Researcher: The site on this bacterial phosphoglycolate phosphatase sets greasy strand and helix side chains beside exposed backbone groups and a positively charged tail. A binder has to cover the former while giving the polar groups partners to replace water. Ours is a 74-residue minibinder that faces the site with two helices.

The target sequence is: MIILFDLDGTLIDSTDAILESFHHSFSKHKHDKRKDEEIKALIGYPLDIMFENLGIDEEEVWDMVATYKEHYREISTQKTELLKNAREAVLLAKEFATLGIVTTKTARYSKELMEYFDLMKHFEVLIGREDVQNPKPHAEPILKALEKMDVKNREIWMIGDTKLDIIAAKNANVNSIGVLSGYEDLKSLKEFTNVIFNDVLEATIYLQSRKK

The starting binder is: QVVISPDERADMMEALEEMMLKVLAAMRENAKRGDEGDDGDEEERLELADYLAAVYASLQRMYAALVEQAQRDQ

Structure prediction before any mutation:
Amino acid sequence: MIILFDLDGTLIDSTDAILESFHHSFSKHKHDKRKDEEIKALIGYPLDIMFENLGIDEEEVWDMVATYKEHYREISTQKTELLKNAREAVLLAKEFATLGIVTTKTARYSKELMEYFDLMKHFEVLIGREDVQNPKPHAEPILKALEKMDVKNREIWMIGDTKLDIIAAKNANVNSIGVLSGYEDLKSLKEFTNVIFNDVLEATIYLQSRKK
Amino acid sequence: QVVISPDERADMMEALEEMMLKVLAAMRENAKRGDEGDDGDEEERLELADYLAAVYASLQRMYAALVEQAQRDQ
């Protein structure tokens, strides 16, 4: 069995780091502050799309992304925590599955975070934003992860907290599980999948019951 | 349509949470049977895993309906 995990809202809570970095970028570029709820509704999308949906013109977006990333890198380990049960879920999953990470977050920062949590060693592959041309919900990030893994005769599952994860899994022709630990609620996720659990540990228990 | 008091609704939501935990415990027990290595069980264990997931989804749907009702009642 192969299990691919999202990061934000699935294994980690970076909400405070993300919000602070957006507010920093808006303030630095002299734009009116956005509401936290507006920013949170977009978490999971690429940063450039998030800034555009927050009302930033295409000409300015990449400058604001650069300002965001500069601040985010300074604070990310201090303001990011593992989600409840995330460590237990990874340790359980490694007993019966080969693990990978597929995230819209910058791969370099994702690797640094997972090394900080002492969990990176359990994953055979990490695919982040700079590893792909087309991020989730496109199939490319999942397919690139699988190119680096032995997939023959194995069930493949993508676990994530947003519709982007579920749609990407469908586009890659792999199974998916939604979790309620992140940025989308049950009503929203049920439009895309019927396999939904409260967190990644519950999802992993279900997958363990399906092994072999 | 049955009228449920706020206290009764809270008791029902707690019971649904406990039932979902019991379904997860049954999934763990089903996984342990697979570790015992009886090849004749694989299809039955997978059918049980899928059945347990369907039960979990039904409990989840009932829980969500109670949450919505509580929000309408203020």
């Amino acid at each position: 069995m192969i299990i691919l995990f999202d990061l934000d809202g699935t294994l980690i809570d970076s909400t405070d780091a993300i919000l602070e970095s957006f507010h920093h970028s808006f303030s630095k570029h002299k734009h009116d502050k956005r509401k936290d709820e507006e920013i949170k509704a977009l978490i999971g999308y690429p940063l450039d799309i998030m800034f555009e949906n927050l009302g930033i013109d295409e000409e300015e977006v990449w400058d604001m992304v650069a300002t965001y990333k500069e601040h985010y890198r300074e604070i990310s380990t201090q303001k990011t925590e593992l989600l409840k049960n995330a460590r237990e879920a990874v340790l359980l999953a490694k007993e019966f599955a080969t693990l990978g990470i597929v995230t819209t977050k910058t791969a370099r920062y994702s690797k640094e975070l997972m090394e900080y949590f002492d969990l990176m060693k359990h994953f055979e592959v990490l695919i982040g934003r700079e590893d792909v041309q087309n991020p989730k919900p496109h199939a490319e990030p999942i397919l690139k992860a699988l190119e680096k893994m032995d997939v023959k005769n194995r069930e493949i599952w993508m676990i994530g907290d947003t519709k982007l994860d579920i749609i990407a899994a469908k586009n890659a022709n792999v199974n998916s599980i939604g979790v309620l630990s992140g940025y989308e609620d049950l009503k929203s996720l049920k439009e895309f999948t019927n396999v939904i659990f409260n967190d990644v540990l519950e999802a992993t228990i279900y997958l363990q019951s399906r092994k072999k | 349509q049955v009228v449920i008091s706020p206290d009764e609704r809270a008791d029902m939501m707690e019971a649904l949470e406990e039932m979902m935990l019991k379904v997860l415990a049954a999934m763990r027990e089903n996984a342990k049977r697979g570790d015992e290595g009886d090849d004749g069980d694989e299809e039955e264990r997978l059918e049980l895993a899928d059945y347990l997931a369907a039960v979990y989804a039904s409990l989840q749907r009932m829980y969500a309906a109670l949450v919505e009702q509580a929000q309408r009642d203020q």

How do they meet?

Modeller: All the structures and binding effects we discuss are computed, and none is measured. The binder's first helix lies against target F197 and the target helix that includes I205, Y206 and S209. Its second helix runs from the target's basic tail, R210, K211 and K212, to the strand at I196. Mutations are always in the binder, and any residue we mention with a number above 74 is the target's.

Researcher: With the starting design as the current lead, what does L46Y do in the second helix?

Modeller: The modelled interaction gets much weaker. Binder L46 rests against target R210, whose long side chain offers a hydrocarbon surface below its charge. The tyrosine mutant has no reliable placement on the target. Its larger, stiffer ring may fit poorly, but that is an inference.

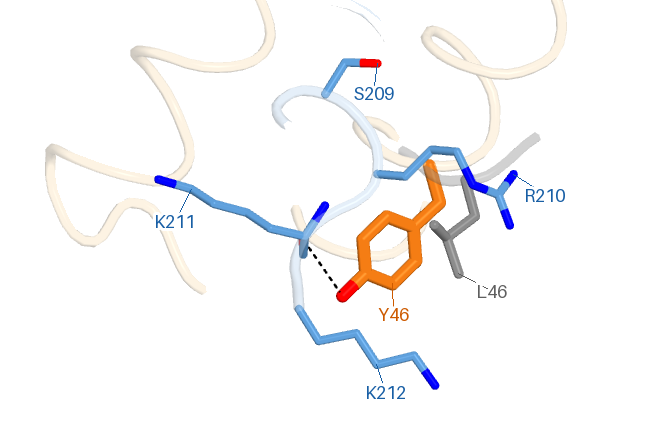
L46Y near target S209, R210, K211 and K212, with the old side chain gray, the new one orange and target residues blue. In every panel, a dashed line is a polar contact in that particular model; the discussion ignores those that don't recur across predictions.

Researcher: What about M27V, in the first helix?

Modeller: Predicted affinity is far lower. Binder M27 lies against the rings of target F197 and Y206, and with valine the binding arrangement becomes uncertain. Valine is also hydrophobic, but it is shorter and branches next to the backbone, so it may both lack reach and suit the helix less well.

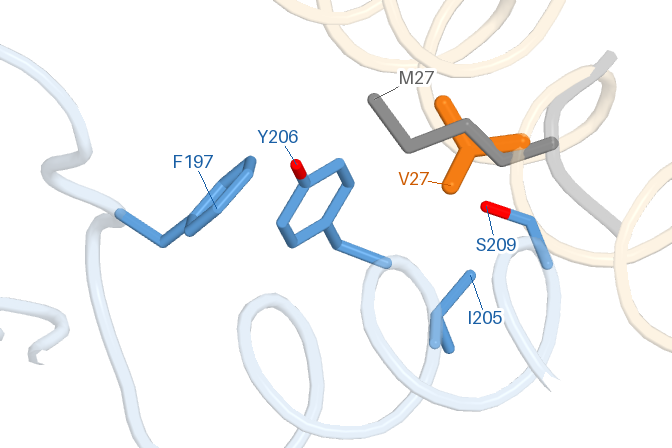
M27V overlaid on the earlier design's pose, with target F197, I205, Y206 and S209.

Researcher: How does D50W fare in the second helix?

Modeller: The modelled interface deteriorates sharply. Binder D50 forms a salt bridge with target R210. Tryptophan replaces that negative charge with a bulky ring, and no dependable complex emerges. Either the lost pairing or the added bulk could be responsible.

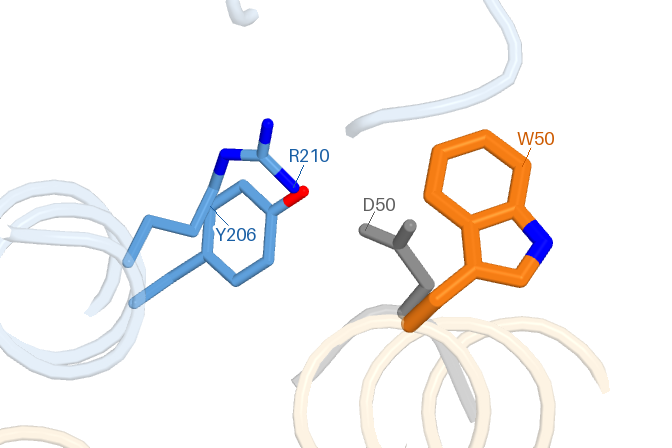
D50W overlaid on the earlier design's pose, beside target Y206 and R210.

Researcher: And D35E, in the first helix?

Modeller: This mutant has much lower predicted affinity. Binder D35 makes a salt bridge with target K211, and although glutamate keeps the charge, the mutant cannot be placed with confidence. The contacts don't explain so large an effect, though side-chain length may matter.

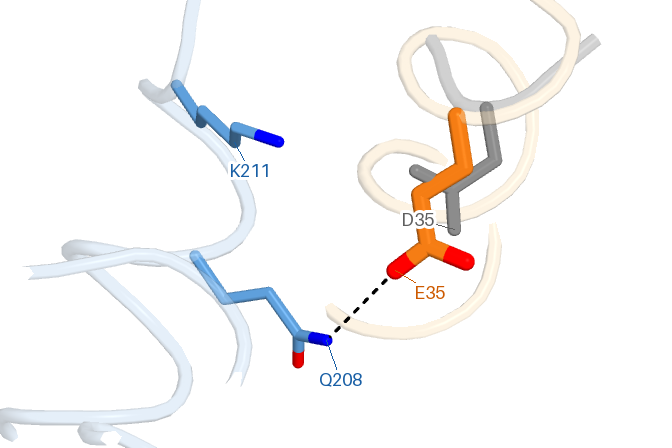
D35E with target Q208 and K211.

Researcher: What happens with M27L+A49L+A57N, spanning both helices?

Modeller: Together they make the modelled interaction far weaker. At binder position 27, contact with target F197 and Y206 gives way to a backbone hydrogen bond with S209. L49 touches Y206 and R210 as well as S209, alanine's partner. Where A57 only grazes N194, N57 hydrogen-bonds to its backbone and meets I196.

Elsewhere, binder R45 gains a hydrogen bond to the S209 backbone, while Q60 gains one to N198 but loses its packing and backbone hydrogen bond with I196. No single mutation can be blamed, and the starting design remains the current lead.

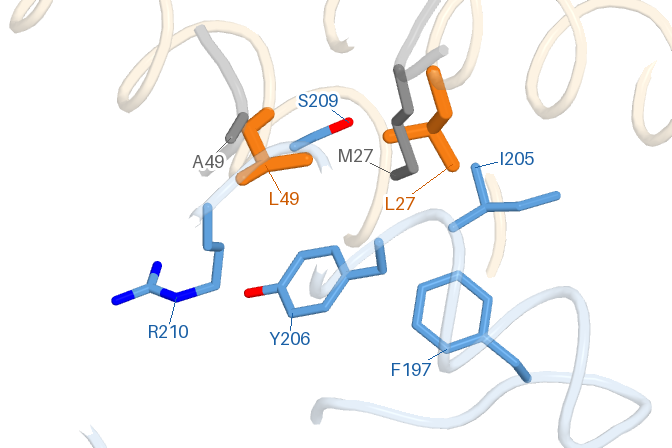
M27L+A49L among target F197, I205, Y206, S209 and R210.

Researcher: What does A57F do by itself?

Modeller: Predicted affinity is higher, and this mutant becomes the current lead. Alanine scarcely reaches target N194, whereas phenylalanine extends from the second helix to lie against K190, N194 and I196. The ring probably covers surface that alanine leaves open. Binder Q60 loses its packing against I196, but binder R61 is no longer near target K190, which may ease repulsion between their positive charges.

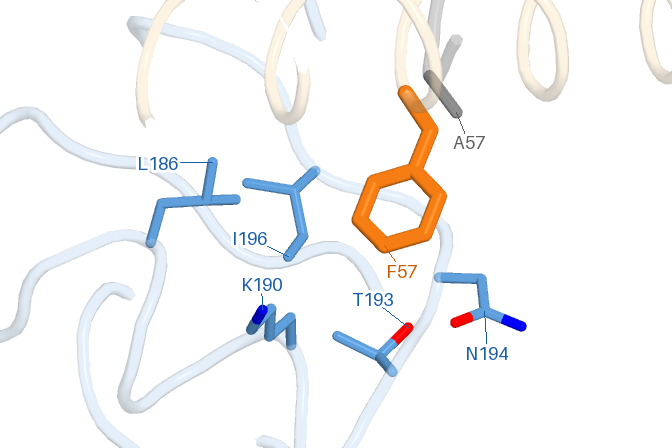
A57F with target L186, K190, T193, N194 and I196.

Researcher: With F57 in place, how does D50V compare?

Modeller: The modelled interaction weakens greatly. In the current lead, D50 hydrogen-bonds to target Y206 as well as pairing with R210. Valine can do neither, and the mutant finds no trustworthy position. Since a small hydrophobic residue fares badly just as a large one does, the missing polar contacts are a likelier cause than bulk alone.

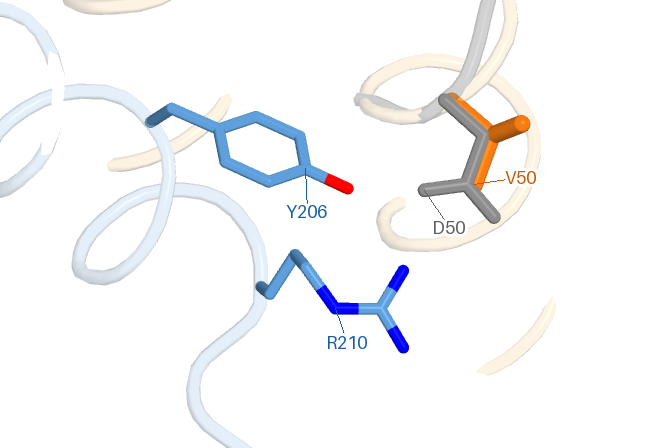
D50V superimposed on the earlier design's pose, with target Y206 and R210.

Researcher: What if M27L alone is added to the current lead?

Modeller: The modelled interface improves, so L27 is carried forward with F57. Leucine keeps methionine's contact with target Y206 but gives up F197, and binder N30 gains a hydrogen bond to target S209. Leucine favors helices and reaches further than valine, while being less flexible than methionine, which may help seat the first helix. Its presence in the earlier triple mutant is thus a poor guide to its effect here.

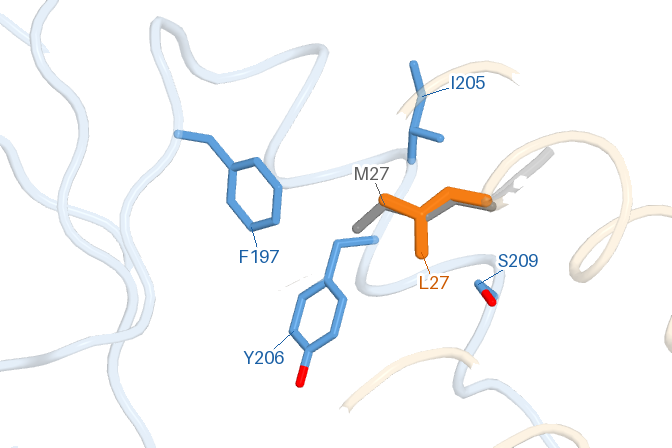
M27L beside target F197, I205, Y206 and S209.

Researcher: And its neighbor, with R28L?

Modeller: Predicted affinity is lower. Binder R28 leans on target I205, whereas leucine only brushes I205 and Q208. Binder F57 gains contact with V195 and F197, and Q60 with L186, but L27 leaves Y206, and the hydrogen bonds from N30 to S209 and D50 to Y206 disappear. This suggests the binder shifts toward the target's strand at the expense of the helix carrying Y206. R28 stays.

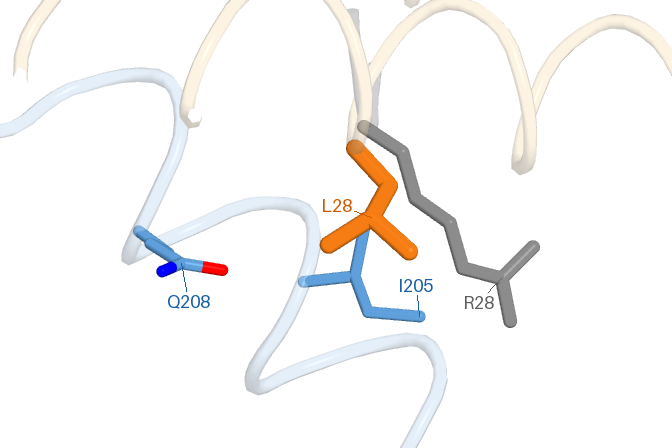
R28L with target I205 and Q208.

Researcher: How does D50V behave now that the current lead includes L27?

Modeller: Again the modelled interface deteriorates severely. The mutation removes the hydrogen bond to target Y206 and the salt bridge with R210, leaving the binder's placement unresolved. L27 evidently does not compensate for losing the aspartate.

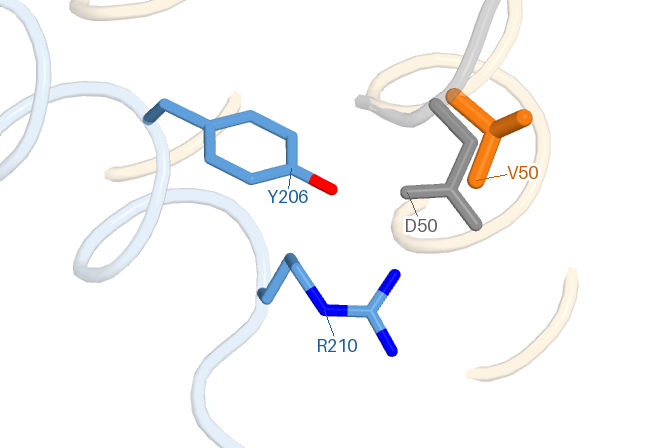
D50V laid over the earlier design's pose, next to target Y206 and R210.

Researcher: What about V3N, in the loop near the binder's amino terminus?

Modeller: Predicted affinity is essentially unchanged. Neither valine nor asparagine keeps steady contact with the target, so the change in polarity probably has little to act on. The current lead keeps V3.

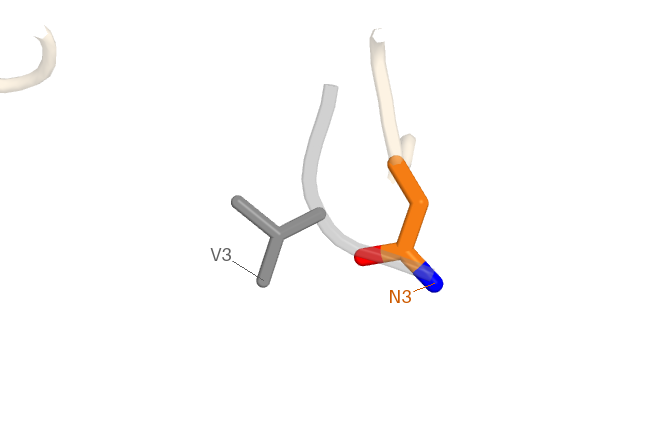
V3N, with no target residue close enough to be drawn.

Researcher: What comes of R45Y+Y56F+F57E, all in the second helix?

Modeller: The modelled interaction becomes much weaker. In the current lead, R45 hydrogen-bonds to the target backbone at S209 and K211. Y56 lies against F197 and hydrogen-bonds to N198 and E202, while F57 covers K190, N194 and I196. The mutations remove arginine's donor group and the Y56 hydroxyl, and put a charge beside hydrophobic I196. Each could hurt, but the mutant has no credible bound arrangement and their effects cannot be separated.

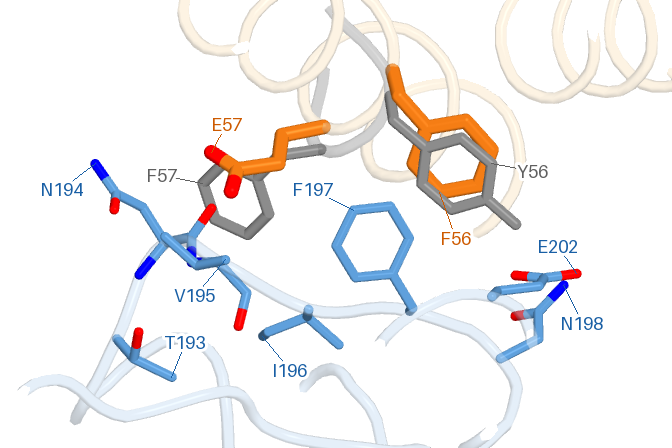
Y56F+F57E overlaid on the earlier design's pose, with target residues including N194, I196, F197, N198 and E202.

Researcher: And E42D+L46D+A49E, along the same helix?

Modeller: Predicted affinity drops steeply. Binder E42, L46 and A49 sit against target K212, R210 and S209 respectively, and the mutant's position is too uncertain to assign new contacts. Extra acid might seem to suit a basic tail, but aspartate sacrifices leucine's hydrophobic surface and is a poor helix former, and glutamate may crowd alanine's space. Which change matters most is unknown.

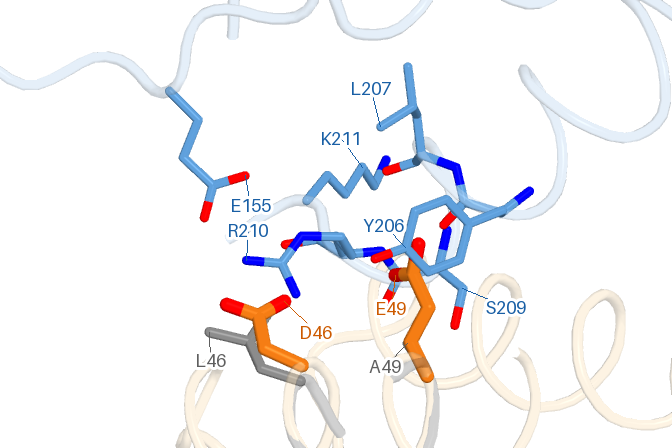
L46D+A49E superimposed on the earlier design's pose, with target residues including Y206, S209, R210 and K211.

Researcher: What does A31S do in the first helix?

Modeller: The modelled interaction stays about as strong. Serine keeps alanine's contacts with target Q208 and S209 and adds a hydrogen bond to the S209 backbone, while binder N30 loses its bond to S209. The gain and loss may cancel, and A31 is retained.

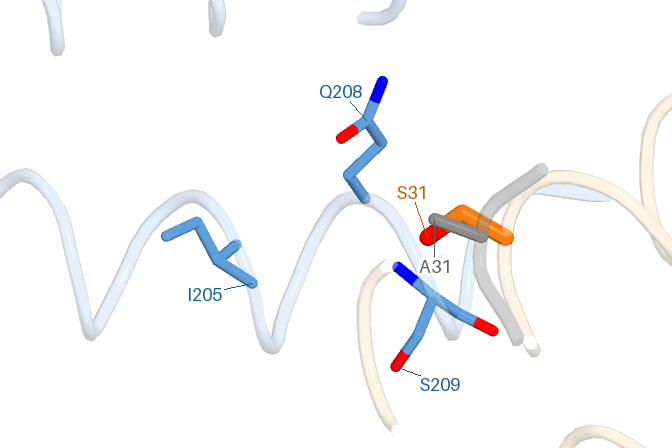
A31S near target I205, Q208 and S209.

Researcher: How about M20K+A49S+Q60L?

Modeller: The modelled interaction gets stronger, and all three mutations join the current lead. In the first helix, M20 has no lasting target contact, and K20 only skims N198. In the second, S49 stays against target S209 as alanine does, adding hydrogen bonds to its side chain and backbone. L60 trades glutamine's hydrogen bond to the I196 backbone for hydrophobic contact with L180 and I196.

Binder Y56 also gains contact with I196 and E202 and a hydrogen bond to the N198 backbone, while N30 loses its bond to S209. A small hydroxyl facing serine and a leucine facing aliphatic residues both make chemical sense, but no mutation here is tested alone.

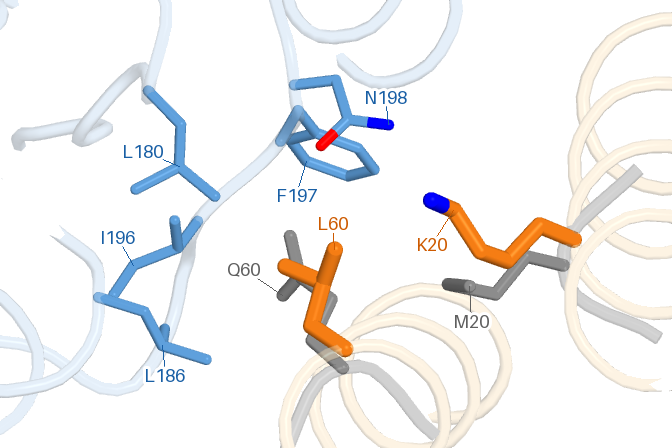
M20K+Q60L with target L180, L186, I196, F197 and N198.

Researcher: What is the effect of L27D?

Modeller: Predicted affinity is far lower. Binder L27 now nestles against target Y206 and S209, and the aspartate mutant has no convincing placement. A short, charged side chain probably covers that surface poorly and is costly to remove from water. Taken with methionine and valine, this suggests the position needs both hydrophobicity and reach.

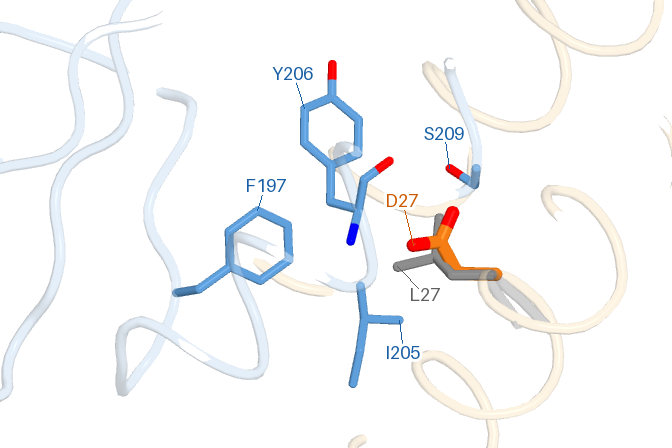
L27D laid over the earlier design's pose, with target F197, I205, Y206 and S209.

Researcher: And the charge reversal E42R?

Modeller: The modelled interface is about as good as before. Glutamate and arginine both lie alongside target K212, with no salt bridge in either case, so this contact seems to depend little on charge. The current lead keeps E42.

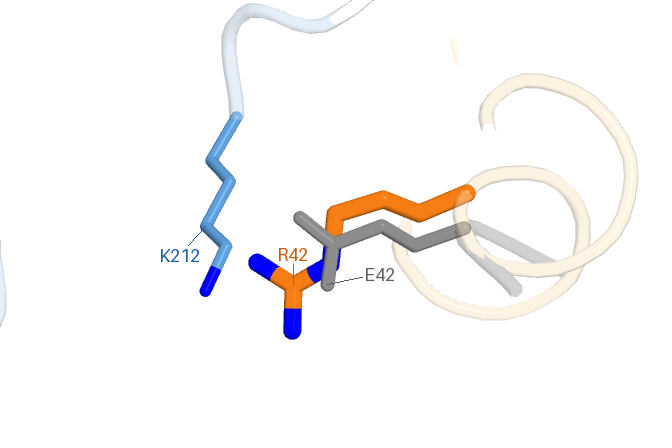
E42R beside target K212.

Researcher: What does L60F do?

Modeller: The modelled interface deteriorates greatly. Phenylalanine keeps leucine's contacts with target L180 and I196 and adds L186. Binder F57 also gains V195 and F197, and R28 forms a salt bridge with target E88. However, L27 loses Y206, A31 loses S209, and R45 loses its hydrogen bond to the S209 backbone. The larger ring may tip the binder away from that target helix, much as R28L seems to. L60 stays.

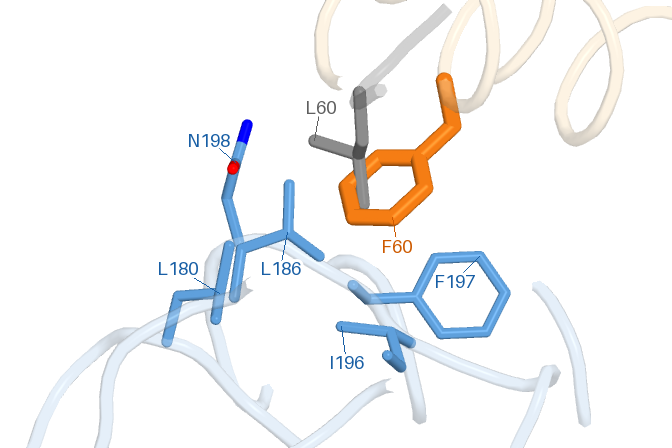
L60F among target L180, L186, I196, F197 and N198.

Researcher: Which design comes out best overall?

Modeller: The one carrying M20K+M27L+A49S+A57F+Q60L. Its predicted affinity is far higher than the starting design's, and its interface is modelled with confidence, although whether it really binds is unknown.

Its sequence is: QVVISPDERADMMEALEEMKLKVLAALRENAKRGDEGDDGDEEERLELSDYLAAVYFSLLRMYAALVEQAQRDQ

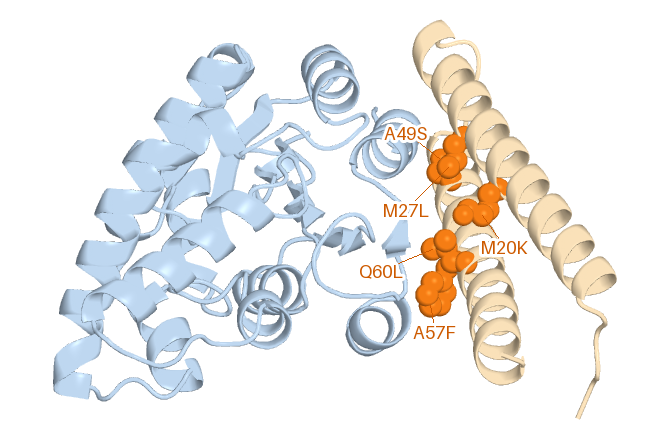
The whole final complex, with the target pale blue, the binder pale orange and the side chains that differ from the start as orange spheres.

Researcher: So what does this target want from a binder?

Modeller: The predictions favor hydrophobic side chains sized to their places: leucine at binder position 27 against target Y206, phenylalanine at 57 over K190, N194 and I196, and leucine rather than phenylalanine at 60 beside L180 and I196. Along the target's terminal helix and tail, they favor keeping R28 against I205, L46 against R210, and aspartates at 35 and 50 paired with K211 and R210. Binder R45, S49 and Y56 supply hydrogen bonds in the best model, although their mutations, like Q60L, appear only in combinations.

The predictions tolerate V3N, A31S and E42R. They disfavor valine or aspartate at 27, hydrophobic replacements at 50, tyrosine at 46, and even glutamate at 35. They also argue against gaining contact around the target's strand when the price is a looser modelled hold on Y206 and S209.